# Nanobody design against a bacterial chemotaxis protein

Target chemotaxis protein: MTDENRKIWERISSYAEEALKDIDPQKTQVSVQLDALRPVMNEIAAEKGMSLEDVFILYMDLASEAAVEAEAKFQAEMGEEGQGFSGRANSL

Starting nanobody, numbered sequentially along the chain: QLQLVESGGGLVQAGGSLRLSCTASGSARLMGWFRQGPGKEREFVAVIIINDGRTYYVDSVKGRFTISRDNAKNTLYLQMNSLKSEDTAVYYCAAARDIINLFDYWGKGTRVTVSS

Computed backbone of the complex, before any changes:
């Protein structure tokens, strides 16, 4: 993840944590959660010359990069190279 | 604990079609498809918001790919038409229970190879 994209990821994620801190996300529809993020996404859209939809798509793409980074860190901390173990933990 | 199992990958000629499936063992609020091509980072392909059916696609697949869900079977689909060699990748099903903790659940992937 580039430094610029990491700043965008952290900005949206931090905003979401604060905006949704008093909501039980398992009892709140995702559409309501997305509406709560509209202010930060509109700010980024205006700053970058992007549509709101494109900012959301960027956020989804950055979420996948964060997941790959987290998986790589988990594998390194477990002391095992690459295969099998993480797949077992996730697939079962 | 949410398990995702993809199927439907394979070898297909350019211009052809393929449908991927992903069966989930429990409830999710967002489900989507990501892919990782040879030597590339994993990238977003498509997502569906379960409660209202809204869908989003990366520009490179708009008009060619369709994400859908069978609520009764708890199964996510990706219909891929007009396939190109650039679509060659391992395709991953992913799920999230909310917008804050995006994509904590991943399948192991299904391989799609588009031959020219």
């Amino acid at each position: 993840m580039t430094d610029e994209n990491r700043k965008i990821w952290e900005r949206i994620s931090s905003y979401a944590e604060e905006a949704l801190k008093d909501i039980d996300p398992q009892k709140t529809q995702v559409s309501v959660q997305l509406d709560a993020l509209r202010p930060v996404m509109n700010e980024i859209a205006a700053e970058k010359g992007m549509s709101l939809e494109d900012v959301f798509i960027l956020y989804m793409d950055l979420a996948s990069e964060a997941a790959v980074e987290a998986e790589a860190k988990f594998q390194a901390e477990m002391g095992e190279e690459g295969q099998g173990f993480s797949g077992r933990a996730n697939s079962l | 604990q949410l398990q995702l199992v993809e199927s439907g990958g394979g070898l297909v000629q350019a211009g052809g079609s393929l449908r991927l499936s992903c069966t989930a063992s429990g409830s999710a609020r967002l489900m989507g498809w990501f892919r990782q091509g040879p030597g590339k980072e994993r990238e977003f392909v498509a997502v569906i918001i379960i409660n209202d059916g809204r869908t989003y696609y990366v520009d490179s697949v708009k008009g060619r790919f369709t994400i859908s869900r069978d609520n009764a079977k708890n199964t996510l689909y990706l219909q891929m038409n007009s396939l190109k060699s650039e679509d060659t990748a391992v395709y991953y099903c992913a799920a999230a229970r909310d917008i804050i903790n995006l994509f904590d659940y991943w399948g192991k992937g299904t391989r799609v190879t588009v031959s020219s």

All structures and changes in binding described here are predicted, not measured.

## Binder positions 98 and 99

When you put I99R into the starting binder, our first reference, predicted affinity for the target falls. I99 lies against target Q33, L34, L37 and Y59, and its backbone hydrogen-bonds to Q33. Arginine gives all this up for a contact with target P25, and neighbouring contacts rearrange. A long, charged side chain probably suits this largely nonpolar patch poorly, and I99 stays.

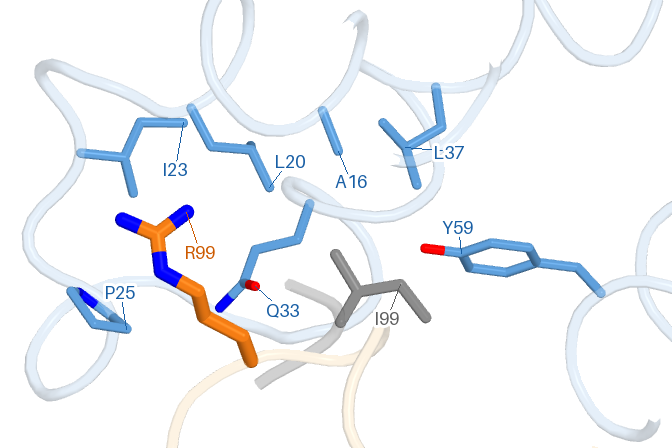
I99R near target P25, Q33, L37 and Y59, with the old side chain in gray, the new one in orange and target residues in blue. These views use one predicted model apiece and draw its polar contacts as dashes; the text counts only contacts that most of the models share.

The D98H mutation leaves predicted affinity about where it was. Both side chains rest on target P25, which suggests that the negative charge is dispensable here. A few contacts with target Q26, Q29 and V30 disappear elsewhere at no evident cost. The reference keeps D98.

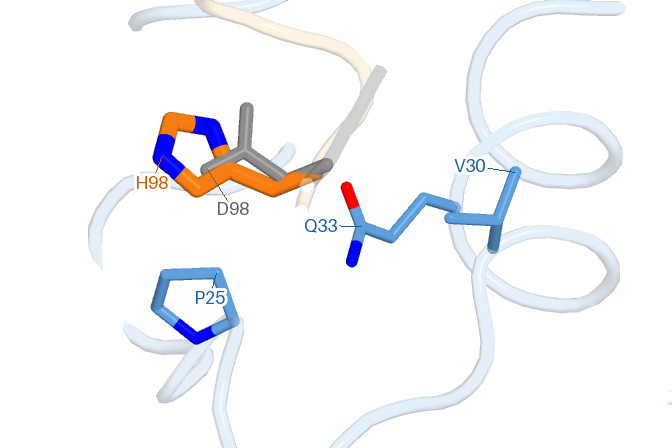
D98H with target P25, V30 and Q33.

## The target helix around M60

F103W yields a binder predicted to grip the target more firmly than the reference. F103 touches target M60 and A63. Tryptophan keeps both, reaches S64 and hydrogen-bonds to the M60 backbone. Its larger ring system, which carries an NH donor, plausibly fits this helix face better. This mutant becomes the reference.

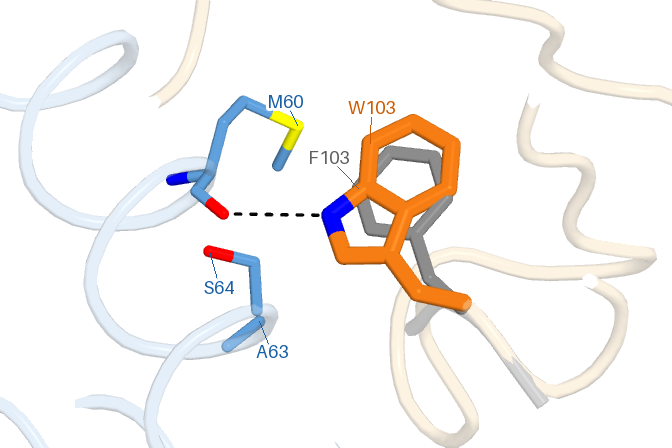
F103W with target M60, A63 and S64.

Following L102V and W103F together, computed affinity decreases. V102 touches the same target residues as leucine (Y59, M60 and A63), but F103 retains only its packing against M60. New contacts elsewhere, including a salt bridge from binder R42 to target E71, do not compensate. Undoing the tryptophan probably accounts for some of the loss, while the effect of L102V is not isolated. Neither edit is kept.

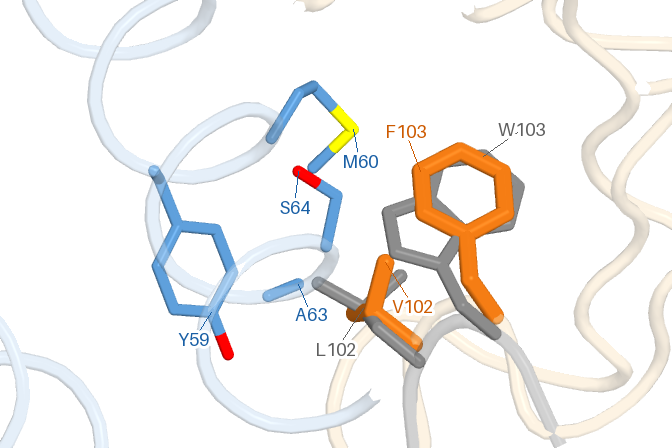
L102V and W103F with target Y59, M60, A63 and S64.

## The target surface around S31, L34 and L20

With D52N, predicted affinity is far worse. Binder D52 only grazes target S31, and the mutant cannot be placed reliably on the target, so there are no new contacts to compare. The edit removes a negative charge with little change in shape, but so slight a contact does not explain so large a loss. D52 stays.

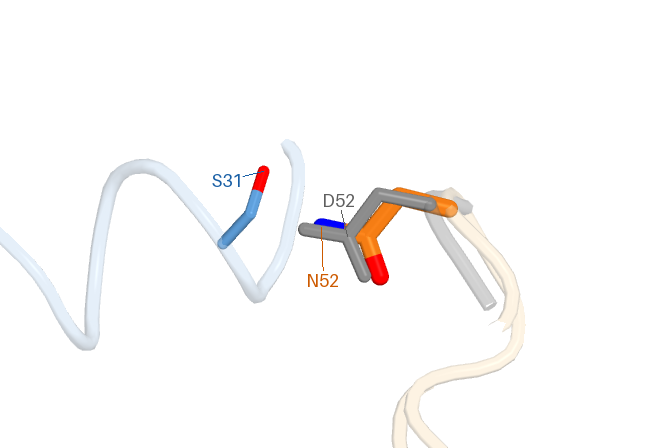
D52N laid onto the reference's pose, with target S31.

For I99F, the modelled consequence for complex formation is a loss. Phenylalanine still meets target Q33, L34 and L37 and adds V30, F56 and M60, but the packing and backbone hydrogen bond with Y59 go. Binder I49 also loses target L34, and binder N51 loses its bond to the target S31 backbone. The ring may be too bulky to fit without disturbing its neighbours, so touching more of the target need not help. The edit is dropped.

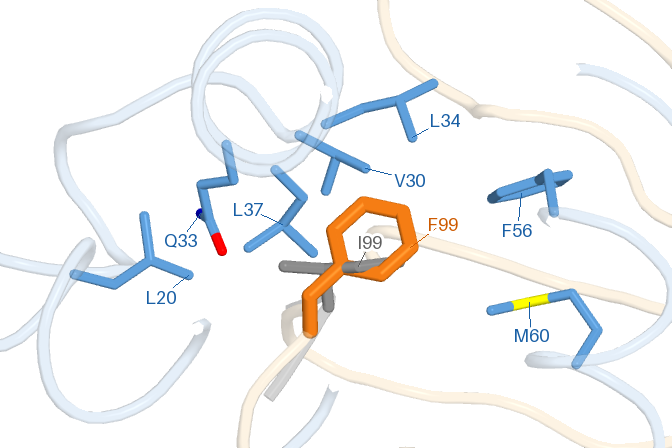
I99F among target V30, Q33, L34, L37, F56 and M60.

When you put L30V and I99T into the binder, predicted affinity falls. Binder position 30 touches target V30 with either side chain. T99 keeps target Q33 and L34 and adds a side-chain hydrogen bond to Q33, while losing L37 and Y59. A hydroxyl may be unwelcome in these nonpolar surroundings, but the two edits cannot be judged separately. The reference is unchanged.

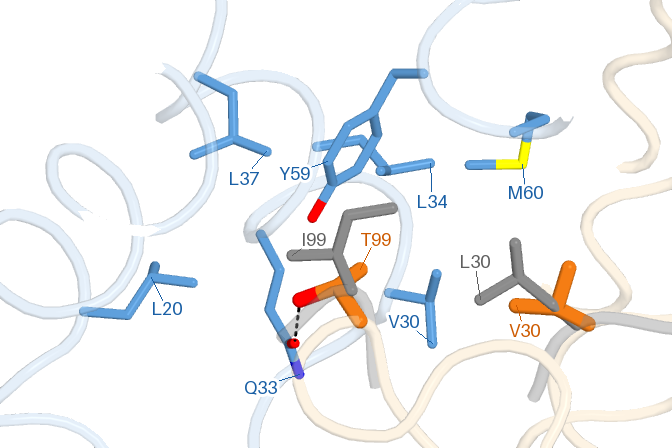
L30V and I99T with target V30, Q33, L34, L37 and Y59.

The I100V mutation has little effect on predicted affinity. I100 leans on target L20, whereas the shorter valine only brushes A16, L20 and Q33. The isoleucine contact therefore seems to contribute little. The reference retains I100.

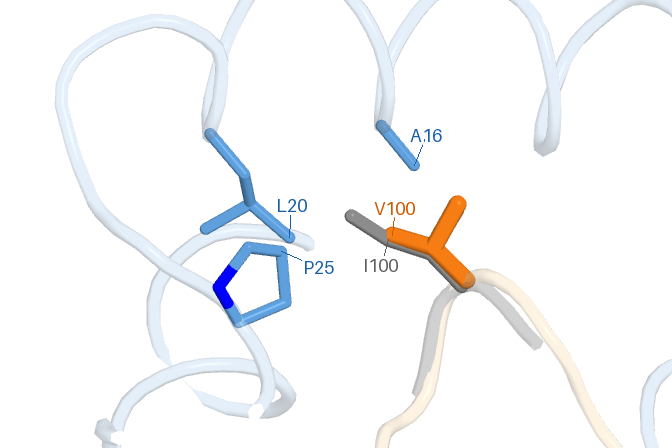
I100V with target A16, L20 and P25.

N51D together with I99V yields a binder expected to hold the target more tightly than the reference. N51 hydrogen-bonds to target Q29 and S31. D51 loses the Q29 bond but lies against both residues, bonding to the S31 side chain and the backbone of target V30 and S31. These two residues begin a helix, where free backbone NH groups often favor a carboxylate.

V99 keeps target Q33 and L34 and loses L37 and Y59, as threonine did, so those two contacts are apparently not essential. The aspartate is a plausible source of the gain, although this mutant does not separate the edits. Both enter the reference.

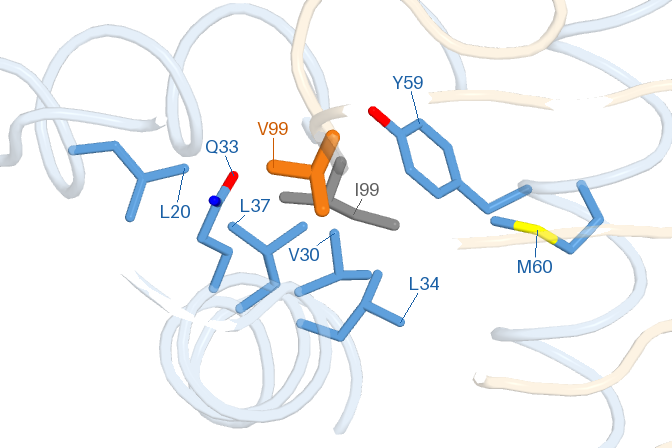
The I99V edit with target L20, Q33, L34, L37 and Y59.

Computed affinity decreases following D51T. Threonine makes no lasting contact with the target, so the aspartate's interactions with target Q29, V30 and S31 vanish. Binder I49 and D52 also come away from S31. The shorter, neutral side chain probably cannot engage the start of the helix as a carboxylate does, which supports a real role for D51. The aspartate stays.

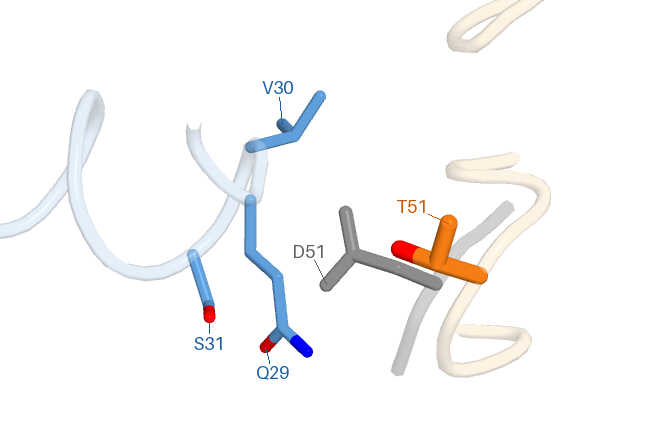
D51T with target Q29, V30 and S31.

## The interface edges near target S86, A16 and D35

With D104P, predicted affinity is roughly maintained. Binder D104 is only just in reach of target S86, and proline has no stable partner, so this position appears peripheral. New hydrogen bonds from binder R54 to the target S31 backbone and from binder D98 to target Q26 bring no clear benefit. The edit is not carried forward.

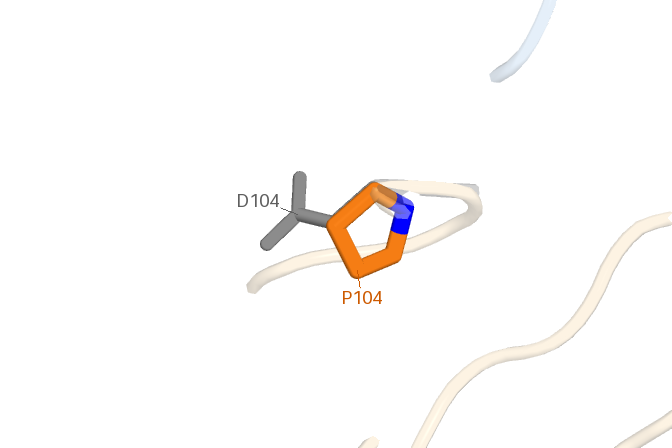
D104P, with no target residue close enough to be drawn.

For I100L, the predicted effect on complex formation is a gain. In the reference, I100 barely reaches target L20, while leucine settles against A16, E17 and L20. The two side chains are the same size, but leucine branches farther from the backbone, which probably places its nonpolar tip better on this helix. This mutant becomes the reference.

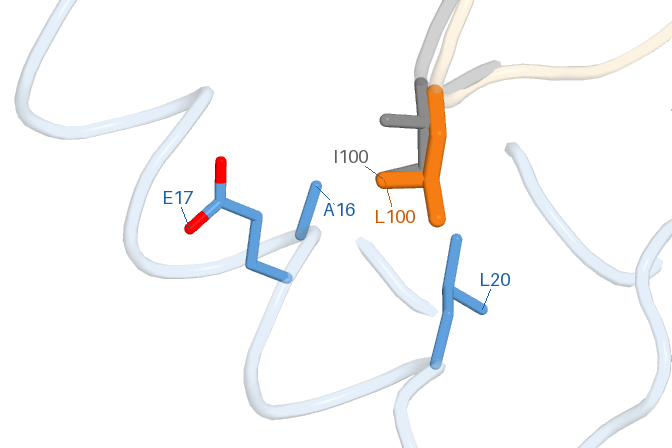
I100L with target A16, E17 and L20.

When you put D52L and R54L into the binder, modelled affinity drops. L52 touches target S31, as the aspartate does in the reference. R54 forms a salt bridge with target D35 while lying near the like-charged R38, and L54 has no steady contact. Binder I49 also loses target S31 and L34. Either edit could be responsible, perhaps by placing a greasy side chain in polar surroundings. Neither is kept.

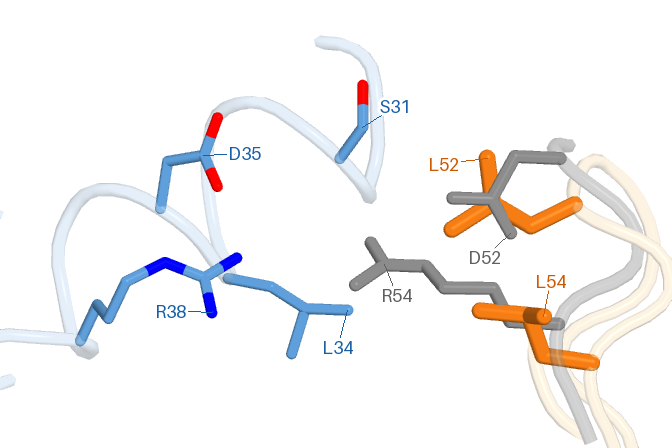
D52L and R54L with target S31, L34, D35 and R38.

The R54N mutation largely spares predicted affinity. Asparagine has no persistent target contact, so the salt bridge to target D35 and the repulsion from target R38 both go, and the two may offset each other. Losing that bridge is thus unlikely to explain the previous mutant by itself. Suspicion shifts toward D52L, although leucine at 54 could have its own cost. The reference keeps R54.

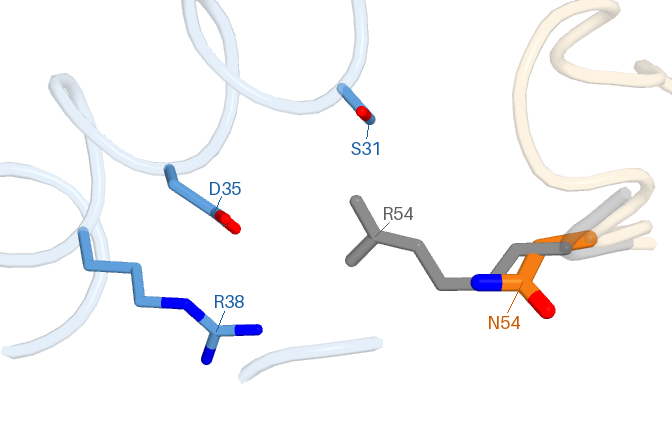
R54N with target S31, D35 and R38.

## Binder positions 100 and 103

L100V yields a binder predicted to grip the target far less firmly than the reference. Leucine's packing against target A16, E17 and L20 shrinks to a light touch on E17 and L20. Valine and isoleucine both branch next to the backbone and performed alike earlier, so leucine's combination of shape and reach seems to be what counts. L100 stays.

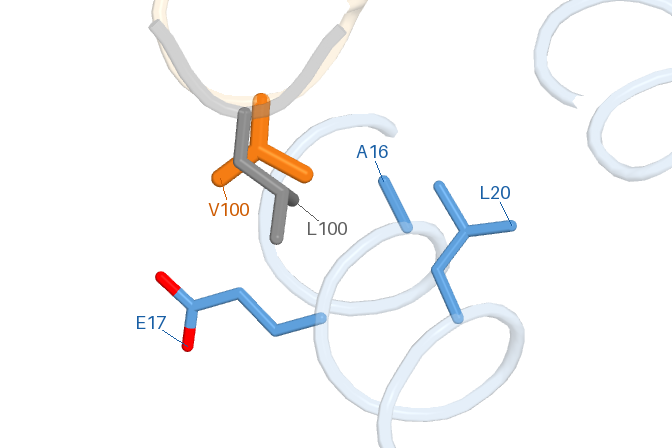
L100V with target A16, E17 and L20.

Following W103Y, computed affinity decreases sharply. Tyrosine, like tryptophan, lies against target M60, A63 and S64 and hydrogen-bonds to the M60 backbone, so the contacts do not explain the loss. Since phenylalanine also does worse here, the broad double ring may matter more than simply having a hydrogen bond. W103 is retained.

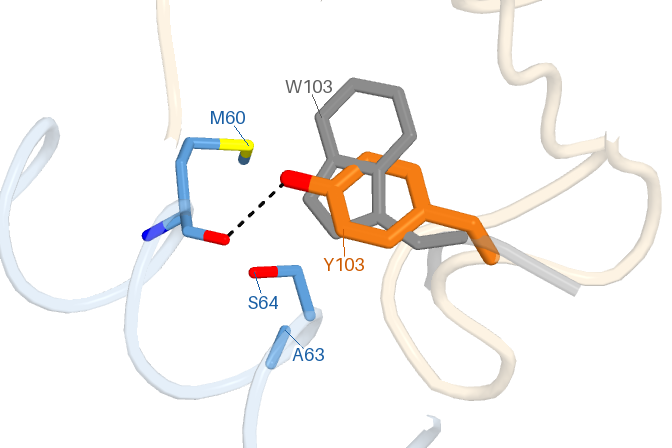
W103Y with target M60, A63 and S64.

## The whole interface

The best design is the reference established by I100L, which carries N51D, I99V, I100L and F103W. It is predicted to bind far better than the starting nanobody, and its interface is modelled with confidence.

Final nanobody: QLQLVESGGGLVQAGGSLRLSCTASGSARLMGWFRQGPGKEREFVAVIIIDDGRTYYVDSVKGRFTISRDNAKNTLYLQMNSLKSEDTAVYYCAAARDVLNLWDYWGKGTRVTVSS

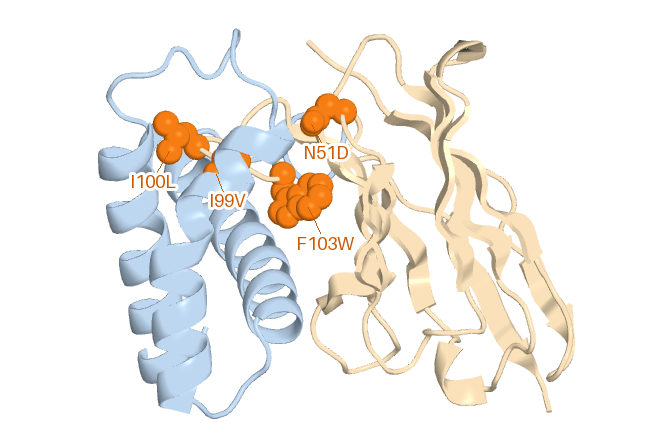
The final complex, with the target in pale blue, the binder in pale orange and the side chains that differ from the start as orange spheres.

Several unedited positions support the modelled interface, though their importance is untested. Binder R29 hydrogen-bonds to the backbone of target P25, Q26 and T28, binder F44 covers target I57, M60 and D61, and binder K62 forms a salt bridge with target E53.

The predictions favor three anchors on the binder: tryptophan at 103 against target M60, A63 and S64, leucine at 100 against target A16, E17 and L20, and aspartate at 51 where a target helix begins at V30 and S31. They also favor a compact aliphatic side chain, valine or isoleucine, at binder 99 beside target Q33 and L34, and keeping aspartate at binder 52. Binder positions 54, 98 and 104 each tolerate the single edit tried there.

The predictions argue against arginine, phenylalanine and possibly threonine at binder 99, valine or isoleucine at 100, threonine at 51, asparagine at 52, and phenylalanine or tyrosine at 103.